# Editing a minibinder against an HPt domain-containing protein

The target was an HPt domain-containing protein from Alphaproteobacteria, possibly one domain of a longer chain.

Target sequence: MSTGPGSGGGAVDFDHLETYCAGDMQVVTDVLVVFREQAQAWAERLADPGEGGPSEGWRDLAHTIKGAARGIGALALGEAADRAEHGAPSDLAAVRAELDAAVAEVEGYLTRIGGG

Starting minibinder, 72 residues: SERRAFLRRIRAILPERIREALATGSDDWKAELRAEFRGKASAEERELVDEPFADSSLGPLEFLIKFYRLNR

Structure prediction before any mutation:
Amino acid sequence: MSTGPGSGGGAVDFDHLETYCAGDMQVVTDVLVVFREQAQAWAERLADPGEGGPSEGWRDLAHTIKGAARGIGALALGEAADRAEHGAPSDLAAVRAELDAAVAEVEGYLTRIGGG
Amino acid sequence: SERRAFLRRIRAILPERIREALATGSDDWKAELRAEFRGKASAEERELVDEPFADSSLGPLEFLIKFYRLNR
């Protein structure tokens, strides 16, 4: 399953994820499906960071995104989420941008391994 | 075996519970999940439930991966 270009995007380290899952592609797929489904809900919560940001709980959201990103090897997303967790609501825009990038990579990867 | 049949039932509900944990962002998800799984377990099955929870540092997706690997 090393058919992709040499990590061109870099948003998700799929080789690391596959190694962490001990090569079990069903586990890889199941985890990425959970991530993708949840990422849409997060994107909706992030879609209106607005002036003043989302209501109460945005740091908890950032913390949750950070853990999930690290779990699938989305390092840039994890870094953006960590910054937001320890920073200000204005940092959530970078989280949204990195989330979108990670989702695009996950969708492409799932299509490639699922035969589209 | 009865132990594997039990674990298959737990695996069937685990992704939904992980999605809920990710959606809420609560720190309580692990304790709540442990209590739910223990409530479904016989005395003999509780070891199978408790082992994946030993590492308190795991986030929800890391826990999902670990649970699947330990309880294949």

All structures and binding effects described here were predicted by computation, and none was measured in a laboratory.

The target site was mostly helical. It combined a hydrophobic patch (Y20, C21, V27, V31, V34, F35 and A68) with polar residues such as D30, E37 and Q38. On the binder's helix 4, L61 lay against target V34, F35 and A68, I65 against target Y20, C21 and V31, and Y68 against target V27 and D30, while R69 hydrogen-bonded to the target Y20 backbone. On the binder's helix 1, R19 met target V34 and formed a salt bridge with E37, and L22 contacted target Q38 and W42.

Each trial edited the baseline, meaning the best binder design up to that point.

## Trial 1: L61N/E62P

L61N/E62P was expected to reduce affinity and was not kept. Binder L61 had covered target V34, F35 and A68, while binder E62 only grazed target G71. The edited binder could not be placed reliably. A polar amide may have suited the hydrophobic patch poorly, or proline may have disturbed helix 4, but the two effects could not be separated.

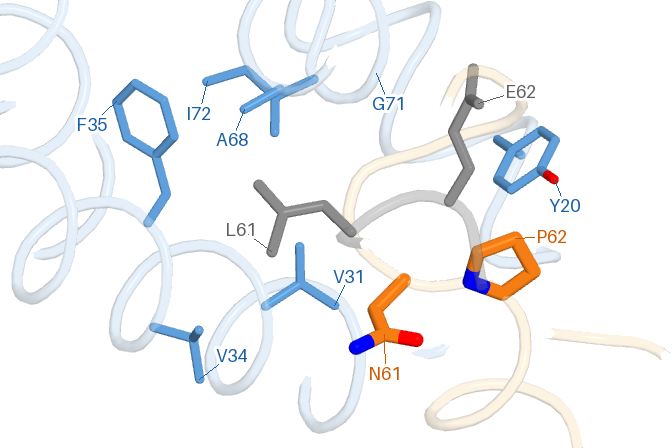
L61N/E62P near target V34, F35, A68 and G71, with old side chains in gray, new ones in orange and target residues in blue. In every panel, a dashed line is a polar contact in that particular model; some don't hold up in repeat predictions, and the text doesn't count them.

## Trial 2: R72E

R72E left predicted binding essentially unchanged, and the baseline stood. The binder's terminal arginine had only brushed target D24, and glutamate found no lasting partner, although binder L61 gained a contact with target V31. Tolerance of a charge reversal suggested that the terminus contributed little in this design.

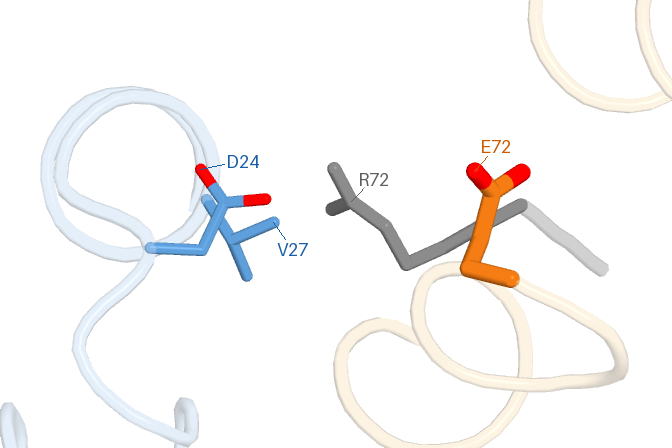
R72E shown with target D24 and V27.

## Trial 3: G59N/L61T

With G59N/L61T, the design was predicted to bind more tightly and became the baseline. Binder G59, in the loop before helix 4, had lacked a stable contact. Asparagine there reached target Q38 and T64 and hydrogen-bonded to the T64 backbone. Binder T61 gave up leucine's contact with target V34 but retained F35 and A68. It also hydrogen-bonded to the target F35 backbone and, through both its own backbone and side chain, to target Q38.

The binder shifted, bringing its P15, I18 and P60 against target D30, V34 and Q38, respectively. Binder R19 lost its salt bridge to target E37, and binder I65 lost contact with target C21. The new hydrogen bonds and packing plausibly outweighed these losses, though neither edit was tested alone.

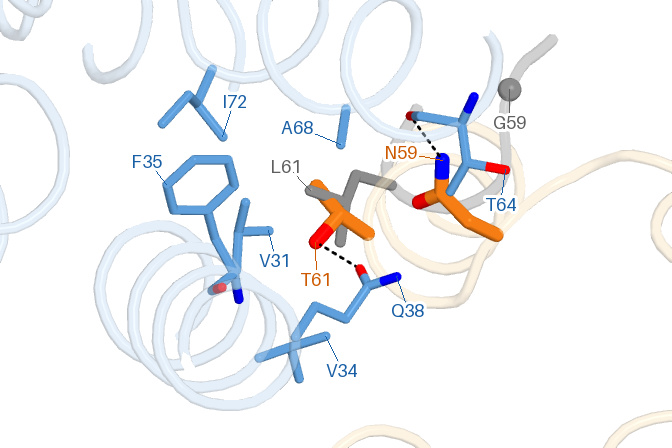
G59N/L61T shown with target V34, F35, Q38, T64 and A68.

## Trial 4: I65L

I65L was expected to enhance affinity and was carried forward. Both side chains met target Y20, V31 and G71, so the contacts alone did not explain the gain. Leucine branches farther from the backbone and generally favors helices more than isoleucine does, which may have improved the fit or steadied helix 4.

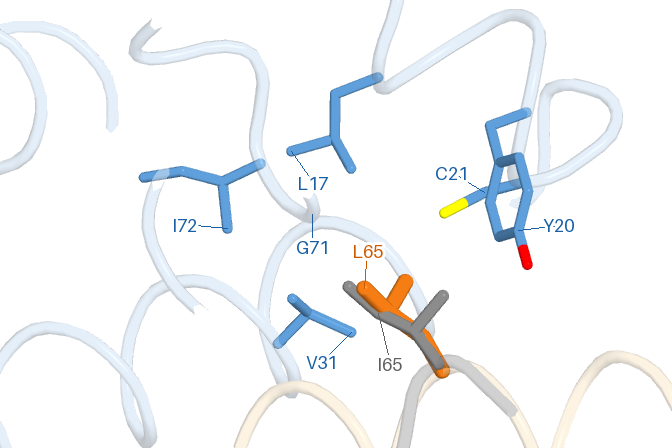
I65L among target L17, Y20, C21, V31 and G71.

## Trial 5: L22D/L65M

Predicted binding was reduced by L22D/L65M, and both edits were dropped. Binder position 22 exchanged its contact with target Q38 for one with A41. Binder M65 kept leucine's partners, reached target L17 and made a backbone hydrogen bond to target Y20. Elsewhere, binder R11 gained a salt bridge with target D30, while binder P15 and R19 lost their packing against target D30 and V33, respectively.

Aspartate is a poor helix former and may have been repelled by nearby target E37. Methionine's flexibility could also have carried a cost.

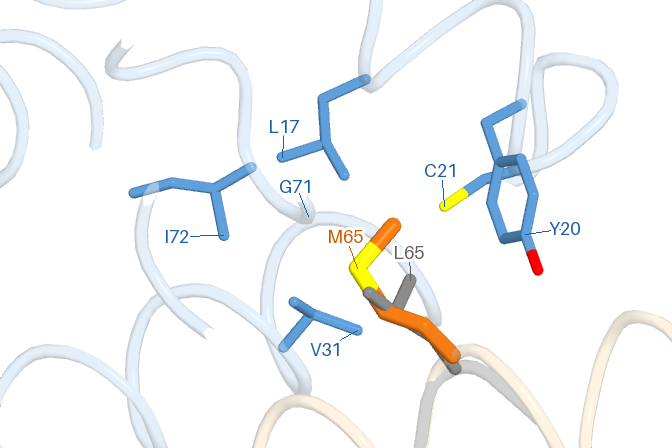
L65M shown with target L17, Y20, V31 and G71.

## Trial 6: L65F

The L65F variant was predicted to bind far more weakly and was discarded. Leucine had fitted against target Y20, V31 and G71, whereas phenylalanine yielded no dependable model of the complex. The rigid aromatic ring was probably too bulky for a space that had accepted aliphatic side chains.

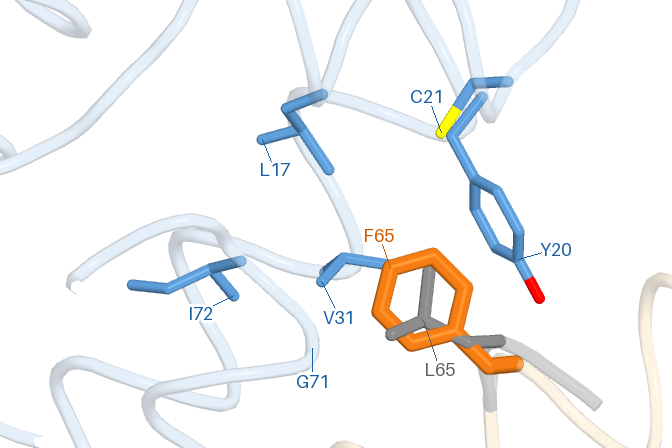
L65F beside target Y20, V31, G71 and I72.

## Trial 7: R69S

R69S made no appreciable difference to predicted binding and was not adopted. In this baseline, binder R69 on helix 4 made only a glancing contact with target Y20, and serine did the same. Neither length nor positive charge appeared necessary there.

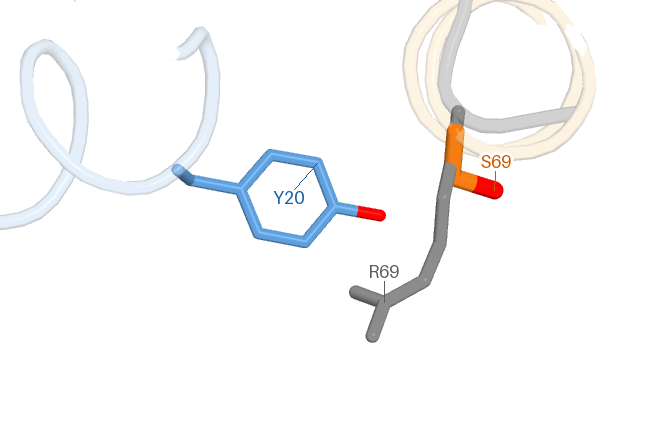
R69S next to target Y20.

## Trial 8: P60I

P60I was far inferior by the score, so proline stayed. Binder P60 had rested against target Q38 at the start of helix 4, and with isoleucine the binder's placement became uncertain. Proline is well suited to a helix's first turn, and its constrained backbone may have positioned binder N59 and T61 for their hydrogen bonds.

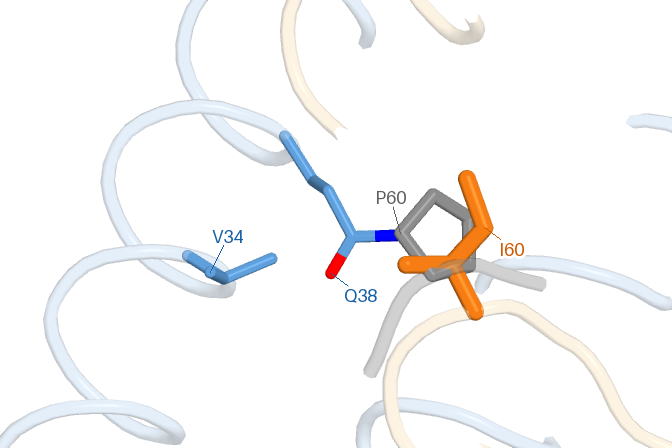
P60I shown with target V34 and Q38.

## Trial 9: L22I

L22I improved predicted binding and entered the baseline. On binder helix 1, leucine had contacted target Q38, while isoleucine contacted both E37 and Q38. Its different branching may have let it cover the nonpolar stems of these polar side chains more fully.

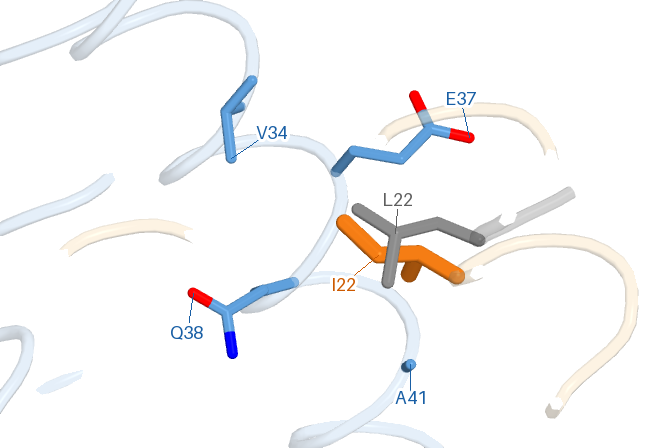
L22I near target V34, E37, Q38 and A41.

## Trial 10: K30Q/R69A

After K30Q/R69A, predicted binding was about the same, and the baseline was retained. Binder position 30, on helix 2, had no persistent target contact as either residue. Binder R69 lay against target Y20 in this baseline, and alanine only skimmed it, again suggesting that the arginine was dispensable.

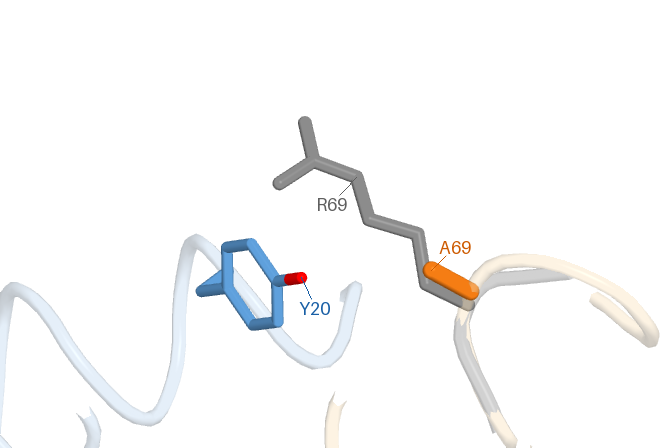
R69A beside target Y20.

## Trial 11: P15V/D27P/R69A

P15V/D27P/R69A was expected to enhance affinity, and all three edits were kept. Binder V15 contacted target D30 as proline had, and binder A69 preserved the contact with target Y20. Binder loop position 27 had no stable partner before or after. Elsewhere, binder R19 recovered its salt bridge with target E37.

Removing a proline from within helix 1 may have regularized that helix, while adding one to a loop may have stiffened it. R69A had been part of a neutral pair in trial 10, which pointed toward the other edits without isolating either.

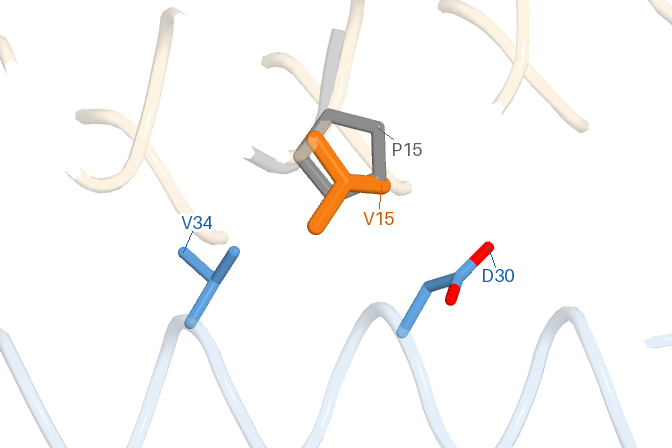
P15V shown with target D30 and V34.

## Trial 12: I22R/P60D/T61N

I22R/P60D/T61N sharply reduced predicted binding and was rejected. In the baseline, binder I22, P60 and T61 all converged on target Q38, with T61 supplying hydrogen bonds and also touching target A68. No trustworthy arrangement emerged for the variant. Replacing three partners of Q38 at once, two with charged residues, probably disrupted that part of the interface.

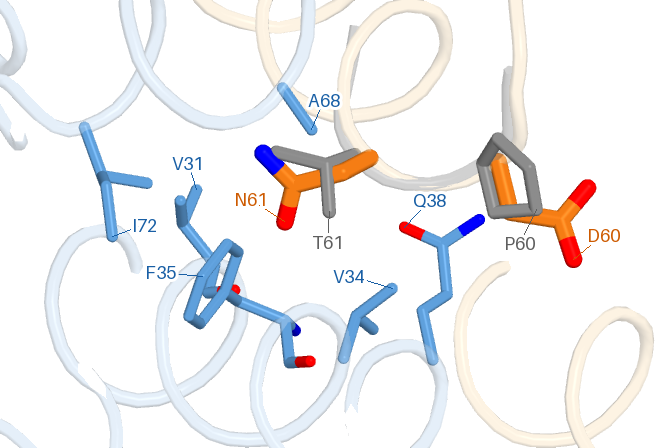
P60D/T61N near target V34, F35, Q38 and A68.

## Trial 13: P60L/T61M

The P60L/T61M design was predicted to bind much more weakly, leaving the baseline in place. Binder L60 scarcely reached target Q38. Binder M61 spread over target V34, F35, Q38 and A68 but lacked threonine's hydrogen bonds to Q38. Binder L65 gained a backbone hydrogen bond to target Y20, while binder R19 and Y68 lost contact with target V33 and D30, respectively.

Broader hydrophobic contact apparently could not compensate for losing the proline and threonine together. Given trial 8, replacing P60 alone might have explained much of the decline.

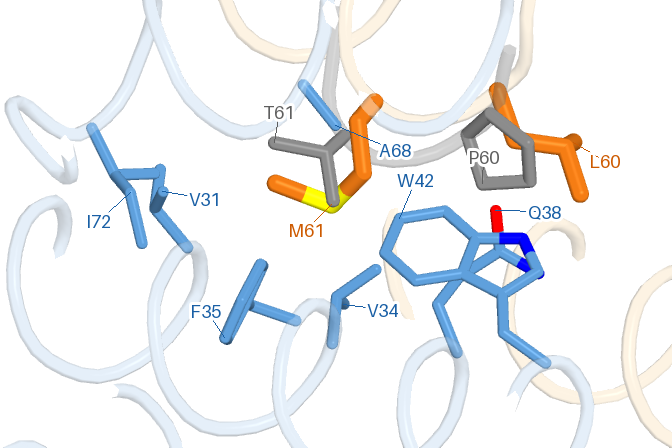
P60L/T61M among target V34, F35, Q38, W42 and A68.

## Trial 14: P52L

P52L was superior by the score and joined the baseline. Neither residue at this position in binder helix 3 engaged the target consistently, so contacts offered no explanation. Leucine restores the backbone NH that proline lacks and may have stabilized the binder's own fold.

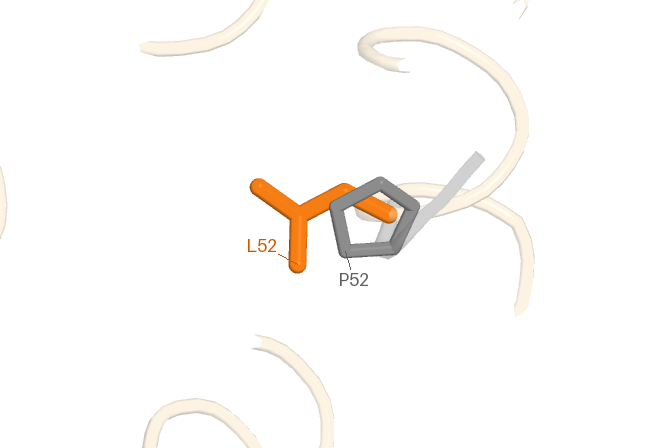
P52L, with no target residue near enough to be drawn.

## Trial 15: L64I/L65F/Y68F

L64I/L65F/Y68F was expected to reduce affinity greatly and was set aside. On helix 4, binder I64 kept leucine's contacts with target D30, V31 and V34, and binder F65 added target L17 to Y20, V31 and G71. Binder Y68 had touched target C21 and V27 and hydrogen-bonded to the C21 backbone. Lacking the hydroxyl, F68 lost that bond and lay against target V27, D30 and V31. Binder T61 also picked up target F35.

L65F alone had been strongly unfavorable in trial 6 and was a likely contributor. The lost hydrogen bond may have added to the cost.

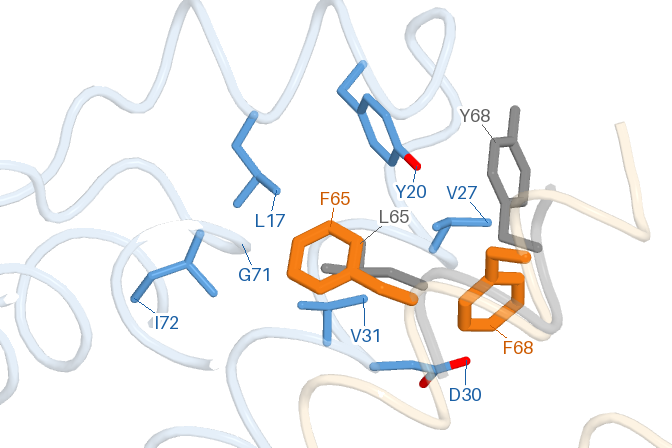
L65F/Y68F shown with target L17, Y20, V27, D30 and V31.

## Trial 16: I10T/S26N

Predicted binding was effectively unchanged with I10T/S26N, and the pair was not carried forward. Binder positions 10, in helix 1, and 26, in a loop, made no sustained target contact before or after, consistent with the neutral result.

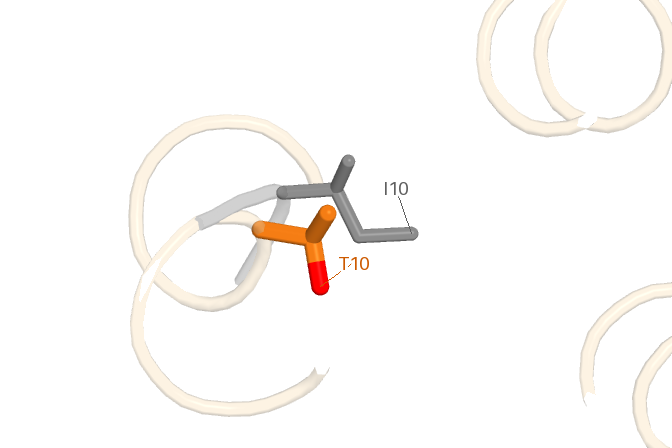
I10T, with no target residue within drawing distance.

## The final design

The best design was the baseline from trial 14, carrying P15V/L22I/D27P/P52L/G59N/L61T/I65L/R69A. It was predicted to bind far more tightly than the starting design, and its interface was modelled with confidence.

Final sequence: SERRAFLRRIRAILVERIREAIATGSPDWKAELRAEFRGKASAEERELVDELFADSSLNPTEFLLKFYALNR

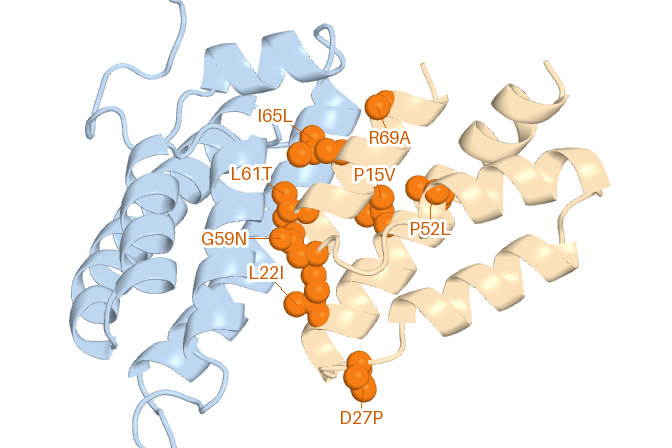
The final complex, with the target in pale blue, the binder in pale orange and side chains that differ from the start as orange spheres.

## What this target wants from a binder

The predictions favored a compact hydrogen-bonding motif at the entry to binder helix 4. N59 bonded to the target T64 backbone, P60 rested on target Q38, and T61 bonded to Q38 while touching target A68. Every variant that replaced P60 fared far worse, including those that also changed T61.

Farther along that helix, they favored aliphatic side chains against the hydrophobic patch. Binder L64 covered target D30, V31 and V34, and binder L65 met target Y20, V31 and G71, where leucine was preferred to isoleucine. Binder Y68 and R72 hydrogen-bonded to the backbones of target C21 and Y20, respectively, although R72 had been replaceable in the starting design. Small side chains sufficed at binder position 69.

On binder helix 1, the favored design placed nonpolar V15, I18 and I22 against target D30, V34, E37 and Q38. Binder R11 and R19 formed salt bridges with target D30 and E37, respectively. Away from the interface, leucine was preferred to proline at binder position 52.

The predictions argued most clearly against phenylalanine at binder position 65 and against replacing P60. Charged residues at 22, and asparagine or methionine at 61, also appeared only in inferior designs, though always alongside other edits. Reaching more target residues did not by itself improve predicted binding, and side-chain shape and well-placed hydrogen bonds seemed to matter more.